Tuning a two-helix minibinder against a Streptomyces SMI1/KNR4 protein

The target was an SMI1/KNR4 family protein from Streptomyces, or possibly one domain of it, and the binder was a 66-residue minibinder. Nothing was tested at the bench: all structures and effects on binding were computed.

Target sequence: MDEDEVVRRVREVAESESLPDPAVAATVAEAERQIGFEIPPLLKRLYLEAANGGFGPGDGVLGVPGGEWNGDWSDIVHIHKAIQEDPDENFPSCYIWLYEWGCGIWSLIDCRSPSGFMWAWDPNDGVDKALFAVGMDFKEWMVCALEGRLEIPEKSD

Starting binder: SELRKEVRRIFTEGDKEIAKLIVEVRKAAEARGSEALEELADELEDFRAGYIALKRRTLKILKEAE

Computed backbone of the complex, before any changes:
């Protein structure tokens, strides 16, 4: 499945599930300014062309401001700021905290990579081992979600 | 190990539902101006913390029994 097909499939989900309207370009640009790095191109395209969050697994990924919430988190900007302001955790920089699975387990995007390599955060065995790679980029992650194959991230032994 | 993975999945999905419940109770408390509903939400937060602790203990016990 190529990027155009991913966008088309997510637009269909957005219509059938009444997801938030797509974000406007100015809102996405302001979100990037506030977090200090660029949103990976495919994710940005989904926000602009399909829905301001709400797609993906479960009850849906966070949007940029004005879009889909995840629990008490209103958008990817607010959680990024809260994470960066926590002095005791030394959380990774340049990651978008995209979706919480429960029990503090998050799917993350490494935004230093244009393809958006996916990582996970699972603090339940200690914060020093919480971050791990999941072995796919954001497009693959979205394909898995669209096909109903995406599972809760788990560190390999 | 398959038991441990299934238990982890069940607990993780359960926590997600508890979190959704808490959000709905707080929305109702705000809409009605209800201190009683805010207290209920606080009690549910305490329950949620215990639920997560139980998950961690359960998974630890399962790992040690393997």
């Amino acid at each position: 499945m190529d990027e155009d097909e991913v966008v088309r499939r997510v637009r269909e989900v957005a219509e059938s599930e009444s997801l938030p309207d797509p974000a406007v370009a100015a809102t996405v640009a302001e979100a990037e300014r506030q977090i200090g790095f660029e949103i990976p191109p495919l994710l940005k395209r989904l926000y602009l062309e399909a829905a301001n969050g709400g797609f993906g697994p479960g009850d849906g990924v966070l949007g940029v401001p004005g879009g889909e919430w995840n629990g008490d988190w209103s958008d990817i900007v607010h959680i990024h700021k809260a994470i960066q302001e926590d002095p005791d955790e030394n959380f990774p920089s340049c990651y978008i905290w995209l979706y919480e699975w429960g029990c503090g387990i998050w799917s993350l995007i490494d935004c230093r990579s244009p393809s958006g390599f996916m990582w996970a955060w699972d603090p339940n065995d200690g914060v020093d081992k919480a971050l791990f790679a999941v072995g796919m980029d954001f497009k693959e992650w979205m394909v898995c979600a669209l096909e109903g194959r995406l599972e809760i991230p788990e560190k390999s032994d | 190990s398959e038991l441990r993975k299934e238990v982890r999945r069940i607990f993780t999905e359960g926590d997600k539902e508890i979190a959704k419940l808490i959000v709905e109770v707080r929305k109702a408390a705000e809409a009605r101006g209800s201190e009683a509903l805010e207290e209920l939400a606080d009690e549910l937060e305490d329950f949620r913390a215990g639920y997560i602790a139980l998950k961690r203990r359960t998974l630890k016990i399962l790992k040690e029994a393997e």

The site centred on the target's stretch from Tyr99 to Ile105, partly strand and partly loop. Around it lay loops carrying Asp59, Trp69 to Asp72, Asp122 to Asp125, and Ile152 to Glu154. A script chose the substitutions, making each round's changes on the current lead, the best design up to that point.

Round 1 changed the binder's threonine 12 to serine. This first-helix residue had rested against the target's Trp101, Gly102 and Ile152. The substitution compromised predicted affinity, and the variant could not be placed reliably. Serine lacks threonine's methyl group, which may have filled a small space there.

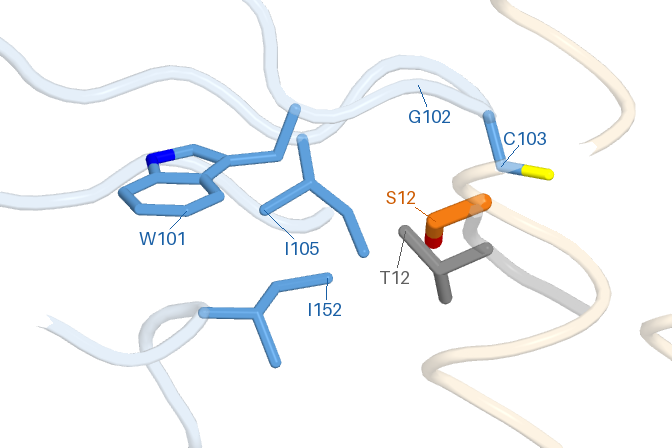
Threonine 12 to serine near the target's Trp101, Gly102 and Ile152, with the old side chain gray, the new one orange and target residues blue. Each close-up shows one of several predicted models, with close polar atoms joined by dashes; some don't hold up in repeat predictions, and the text doesn't count them.

Round 2 changed arginine 9 to glutamate, also on the first helix, where the arginine had leaned on the target's Ile152. This variant was predicted to bind far more loosely, and its position was uncertain. No salt bridge had been at stake, but the acidic target may have repelled the added negative charge.

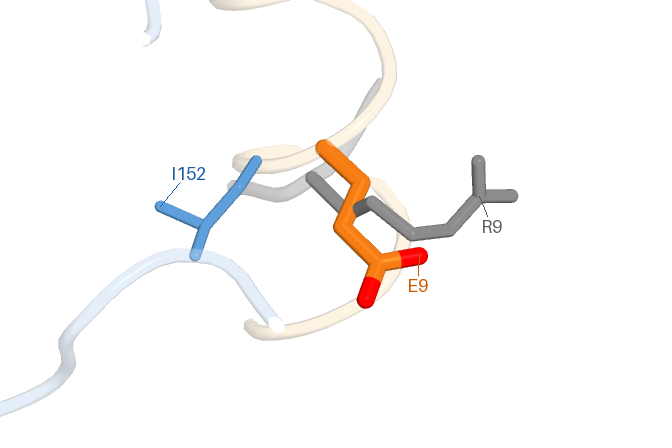
Arginine 9 to glutamate beside the target's Ile152.

Round 3 paired threonine 12 to serine with valine 23 to phenylalanine. Thr12 had its original contacts, and Val23, further along the helix, touched the target's Gly71. The pair produced weaker predicted binding and no dependable pose. Since the serine had already been a setback alone, this said little about the phenylalanine.

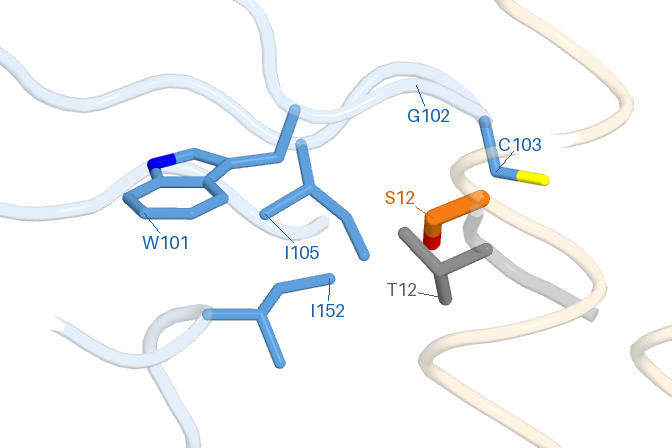
Threonine 12 to serine with the target's Trp101, Gly102 and Ile152.

Round 4 combined valine 23 to phenylalanine with arginine 56 to glycine. Val23 had touched the target's Gly71, while Arg56, on the second helix, had hydrogen-bonded to its Asn124. Afterwards the binder was predicted to hold on more tightly, and it became the current lead. Phe23 reached the target's Trp69, whereas Gly56 made no lasting contact. Packing between aromatic rings was a plausible benefit, though this round could not separate the two changes.

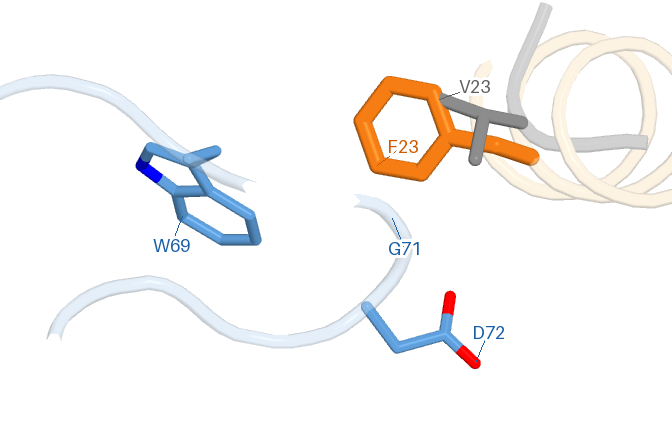
Valine 23 to phenylalanine near the target's Trp69, Gly71 and Asp72.

Round 5 changed aspartate 15 to leucine. On the first helix, the aspartate had lain against the target's Cys103 and hydrogen-bonded to its backbone, close to the like-charged Glu100. Modelled engagement faded sharply, leaving no trustworthy pose. Leucine's side chain cannot hydrogen-bond, which may have outweighed any relief from charge repulsion.

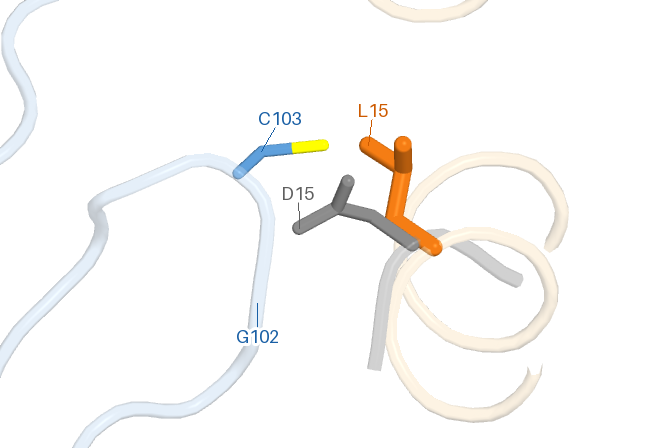
Aspartate 15 to leucine, laid onto the earlier pose, with the target's Gly102 and Cys103.

Round 6 changed threonine 12 to phenylalanine, amid the target's Trp101, Gly102 and Ile152. Binding was predicted to be far weaker than the current lead's, with no settled placement. Taken with the serine result, this suggested a snug space that serine underfilled and a ring overcrowded.

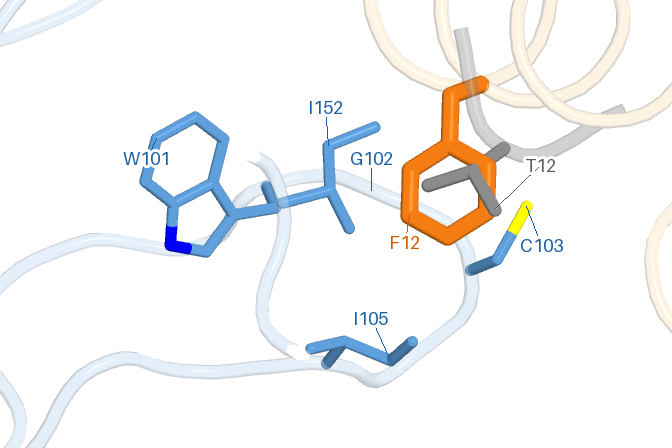
Threonine 12 to phenylalanine among the target's Trp101, Gly102 and Ile152.

Round 7 made threonine 12 to phenylalanine and aspartate 15 to leucine together, replacing residues that contacted the target's Trp101 to Cys103 stretch. Predicted affinity was badly compromised, and the pose was again unreliable. Neither hydrophobic replacement rescued the other.

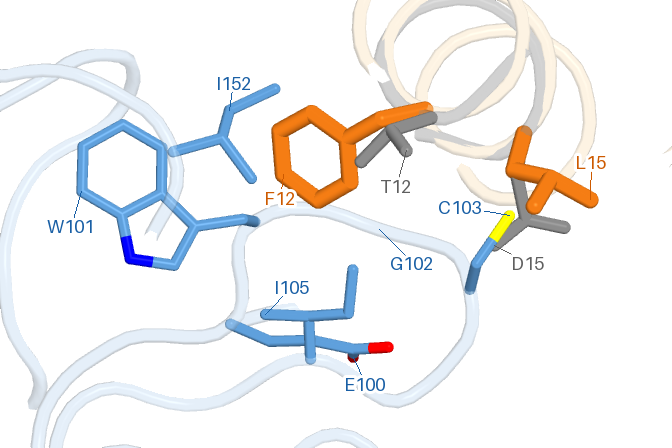
Threonine 12 to phenylalanine and aspartate 15 to leucine, laid onto the earlier pose, near the target's Glu100 to Cys103.

Round 8 changed arginine 8 to aspartate. From the first helix, Arg8 had formed a salt bridge with the target's Asp122, hydrogen-bonded to the Pro153 backbone and lain against Glu154. The variant was expected to bind much more loosely and had no clear pose. A short acid facing other acids probably turned attraction into repulsion.

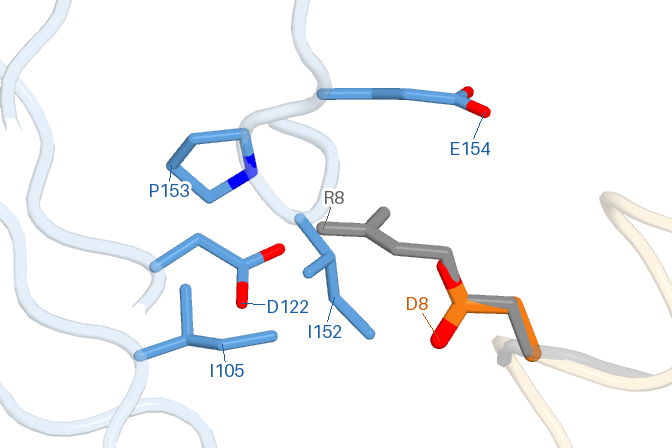
Arginine 8 to aspartate, laid onto the earlier pose, with the target's Asp122, Pro153 and Glu154.

Round 9 changed arginine 8 to tyrosine and phenylalanine 23 to methionine. The former had linked the target's Asp122 and Pro153, and the latter had met its Trp69. The result was far weaker predicted binding, without a credible pose. Losing the charge, the ring at position 23, or both could have been responsible.

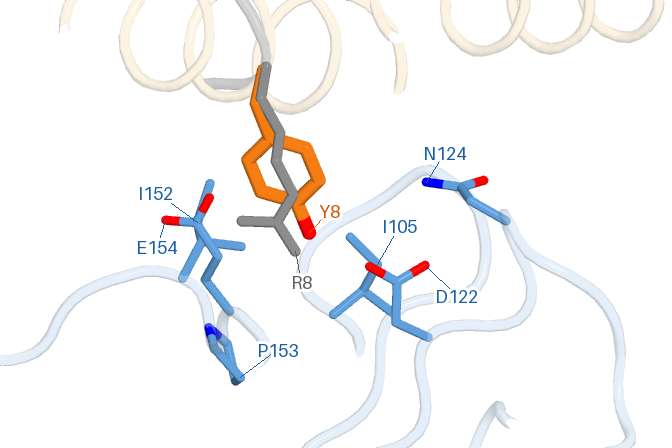
Arginine 8 to tyrosine, laid onto the earlier pose, with the target's Asp122, Pro153 and Glu154.

Round 10 changed lysine 16 to glutamate. In the current lead, this first-helix lysine hydrogen-bonded to the backbone of the target's Glu100. After the swap, the binder's predicted hold was far looser and its placement uncertain. Glutamate cannot donate that bond, and it would have brought negative charge near the target's Asp59 and Glu100.

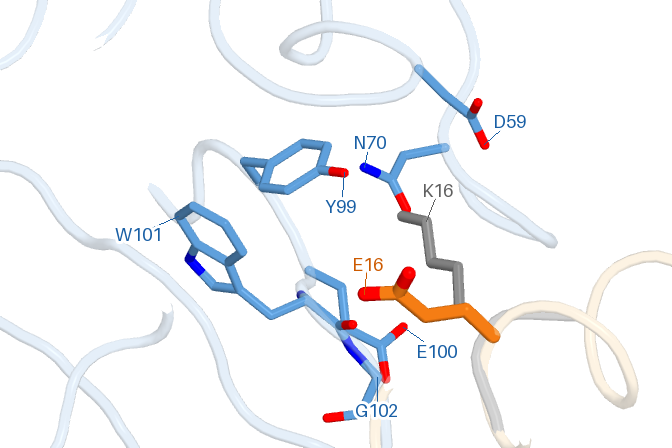
Lysine 16 to glutamate, laid onto the earlier pose, with the target's Asp59, Glu100 and Trp101.

Round 11 changed arginine 9 to serine, at the contact with the target's Ile152. Predicted engagement faded. Ser9 kept no consistent contact, the binder's Thr12 traded Trp101 for Cys103, and its Lys16 settled against Trp101 and Gly102. Serine was perhaps too short to support this edge of the interface.

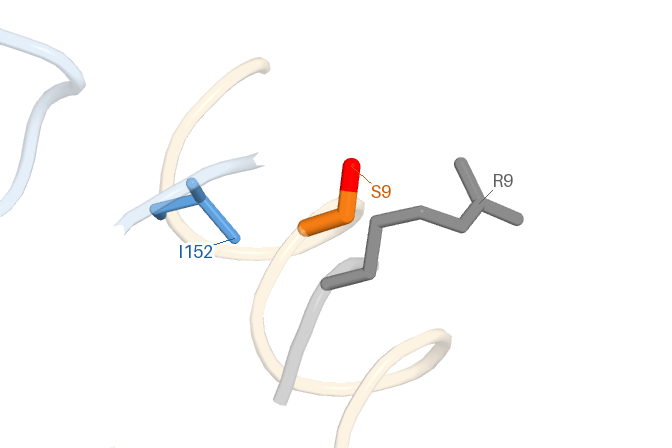
Arginine 9 to serine beside the target's Ile152.

Round 12 changed arginine 8 to methionine and phenylalanine 23 to isoleucine, replacing the partners of the target's Asp122 and Trp69. Computed binding was much weaker than the current lead's, and no convincing pose emerged. Methionine is long but uncharged, and isoleucine has no ring, so either change could have hurt.

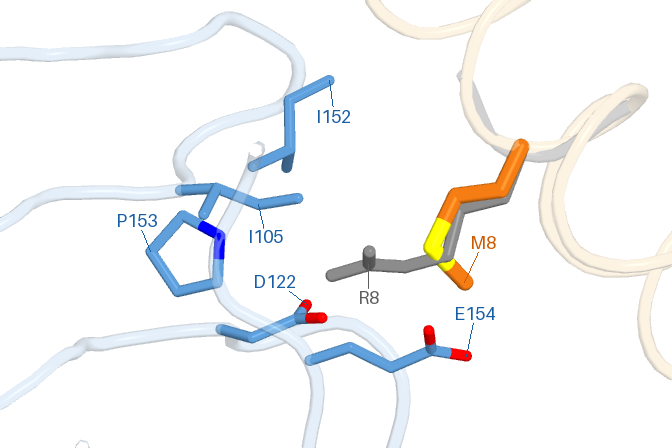
Arginine 8 to methionine, laid onto the earlier pose, with the target's Asp122, Pro153 and Glu154.

Round 13 changed arginine 8 to lysine, keeping a positive charge where the arginine had met the target's Asp122, Pro153 and Glu154. Predicted affinity was severely compromised, with no dependable placement. Charge alone was apparently insufficient. Arginine's broad guanidinium group can bond to an acid and a backbone carbonyl at once, a geometry that lysine may not have matched.

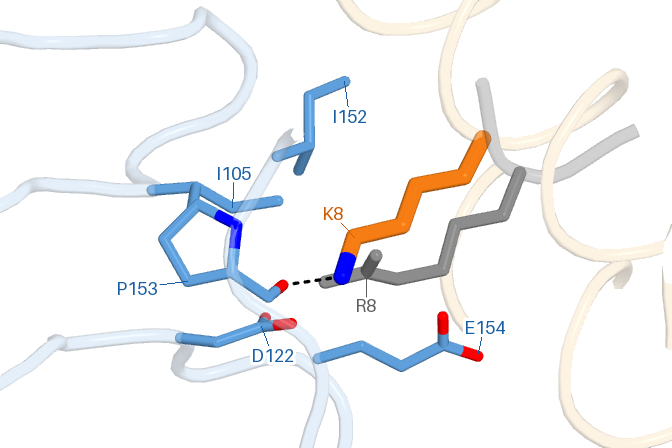
Arginine 8 to lysine with the target's Asp122, Pro153 and Glu154.

Round 14 changed lysine 55 to phenylalanine on the second helix, where the lysine had rested on the target's Cys103. This variant was predicted to bind far more tightly and became the current lead. Phe55 covered both Cys103 and Asn124. Elsewhere, the binder's Arg4 regained a salt bridge with Glu154, its Thr12 touched Cys103, and its Asp15 touched Gly102. The flat ring probably fitted this surface better than a flexible, charged chain, helping seat both helices.

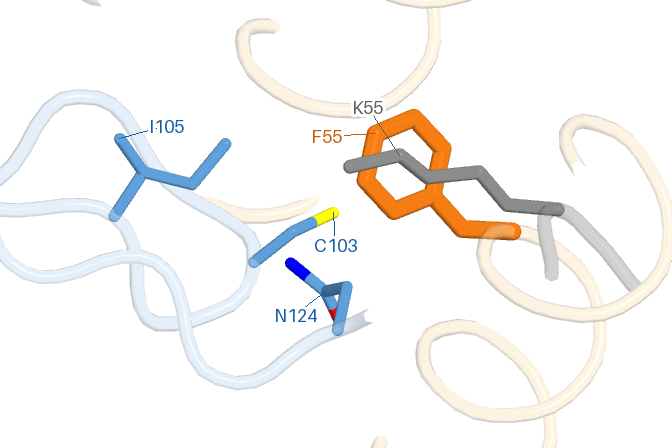
Lysine 55 to phenylalanine with the target's Cys103, Ile105 and Asn124.

Round 15 changed lysine 16 to leucine and phenylalanine 55 back to lysine. Lys16 now formed a salt bridge with the target's Asp59, bonded to the Glu100 backbone and lay along Trp101 and Gly102, while Phe55 covered Cys103 and Asn124. The pair produced much weaker predicted binding and an unresolved pose. Because it undid the previous gain, the leucine's own cost was unclear.

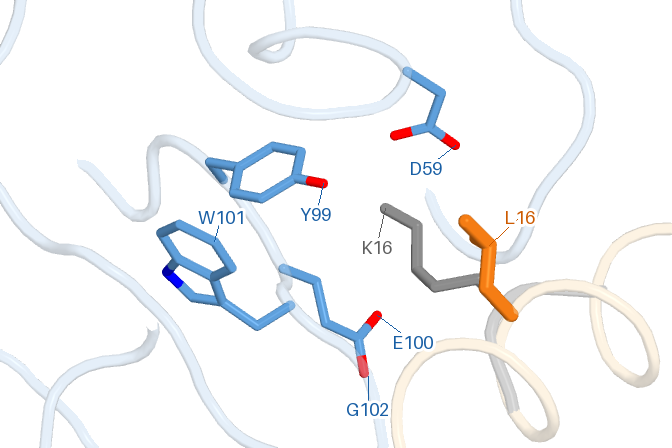
Lysine 16 to leucine, laid onto the earlier pose, with the target's Asp59, Glu100 and Trp101.

Round 16 changed glycine 56, which had no stable target contact, back to arginine. The binder was then predicted to hold on more tightly, making it the current lead. Arg56 hydrogen-bonded to the target's Asn124 and lay against it, and arginine also favors helices more than glycine does. This suggested that round 4 had gained through Phe23, despite the glycine.

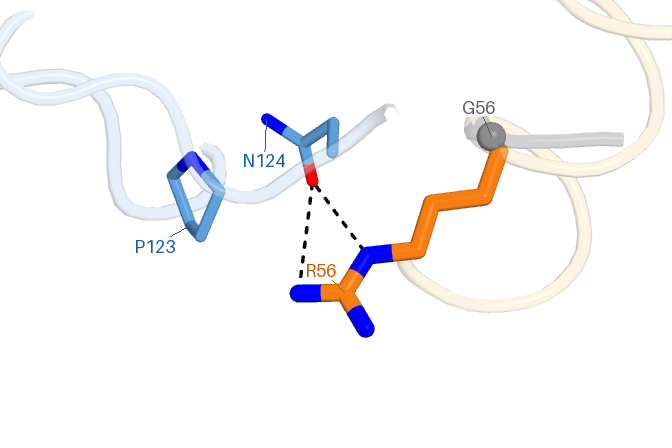
Glycine 56 to arginine with the target's Pro123 and Asn124.

Round 17 changed arginine 9 to glutamine. By now the arginine only grazed the target's Ile152. Predicted engagement remained about steady, and the current lead was kept. Gln9 brushed Ile152 just as lightly. Alongside the glutamate and serine results, this suggested that a fairly long, non-acidic side chain sufficed, although those were tried on earlier leads.

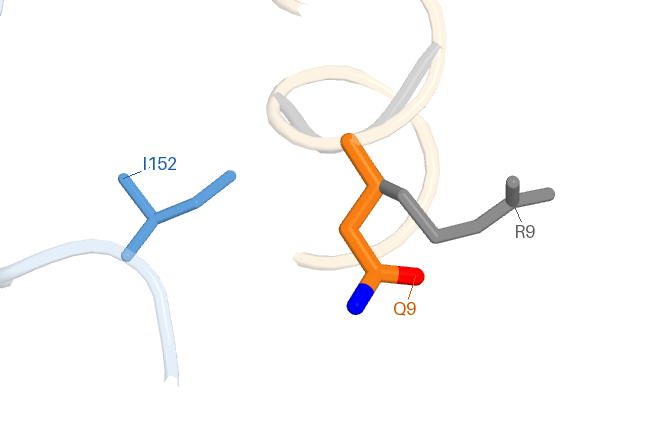
Arginine 9 to glutamine beside the target's Ile152.

Round 18 changed lysine 20 to glutamine and arginine 56 to tyrosine. Lys20, on the first helix, had formed a salt bridge with the target's Asp59, and Arg56 had bonded to its Asn124. Predicted binding was far weaker than the current lead's. Gln20 merely skimmed Gly71. Tyr56 still touched Asn124 but hydrogen-bonded to the Cys103 backbone, while the binder's Phe55 moved from Asn124 to Ile105. The lost salt bridge and the rearranged second-helix contacts were both plausible causes.

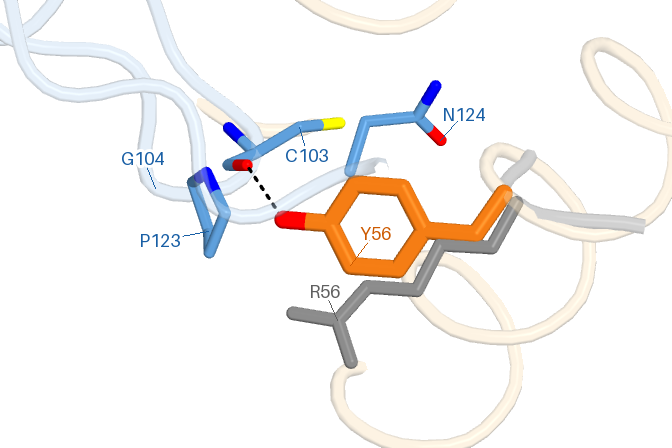
Arginine 56 to tyrosine with the target's Cys103, Pro123 and Asn124.

Round 19 changed aspartate 15 to asparagine. The aspartate had touched the target's Gly102 and Cys103 and bonded to the Cys103 backbone, still near Glu100. The substitution compromised predicted affinity. Asn15 kept the packing and the hydrogen bond while shedding the like-charge pairing, so the contacts did not explain the decline. Possibly the charged aspartate was a better hydrogen-bond acceptor than asparagine, a role leucine could not fill at all.

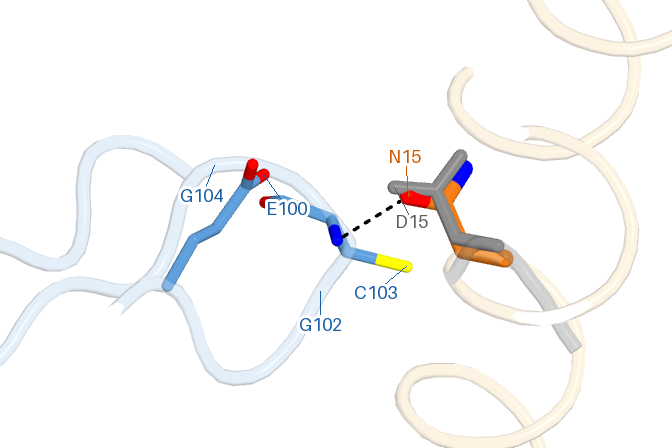
Aspartate 15 to asparagine with the target's Glu100, Gly102 and Cys103.

The best design overall came from round 16. It differed from the start only by valine 23 to phenylalanine and lysine 55 to phenylalanine, and was predicted to bind far better, with a confidently modelled interface.

Final binder: SELRKEVRRIFTEGDKEIAKLIFEVRKAAEARGSEALEELADELEDFRAGYIALFRRTLKILKEAE

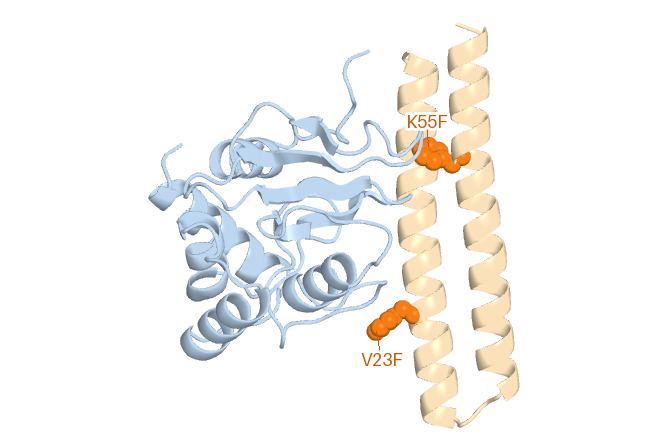
The final complex, with the target pale blue, the binder pale orange and the side chains that differ from the start as orange spheres.

For this target, the predictions favored a close-fitting centre, supported by aromatic rings and surrounded by positive charge. On the binder, that meant Thr12 and Asp15 against the target's Gly102 and Cys103, Phe55 over Cys103 and Asn124, and probably Phe23 against Trp69 to Gly71. Position 8 needed arginine to join Asp122 and the Pro153 backbone, position 16 suited a lysine reaching Asp59 and the Glu100 backbone, and position 56 suited an arginine at Asn124. The binder's Arg4, Lys20, Arg48 and Lys63 paired with Glu154, Asp59, Asp72 and Asp125 respectively, and its Ile52 touched Cys103, though none was varied alone.

The predictions argued against acids at binder positions 8, 9 and 16, serine at 9, shrinking or enlarging Thr12, and glycine at 56. They also disfavored two seemingly mild swaps, lysine for Arg8 and asparagine for Asp15.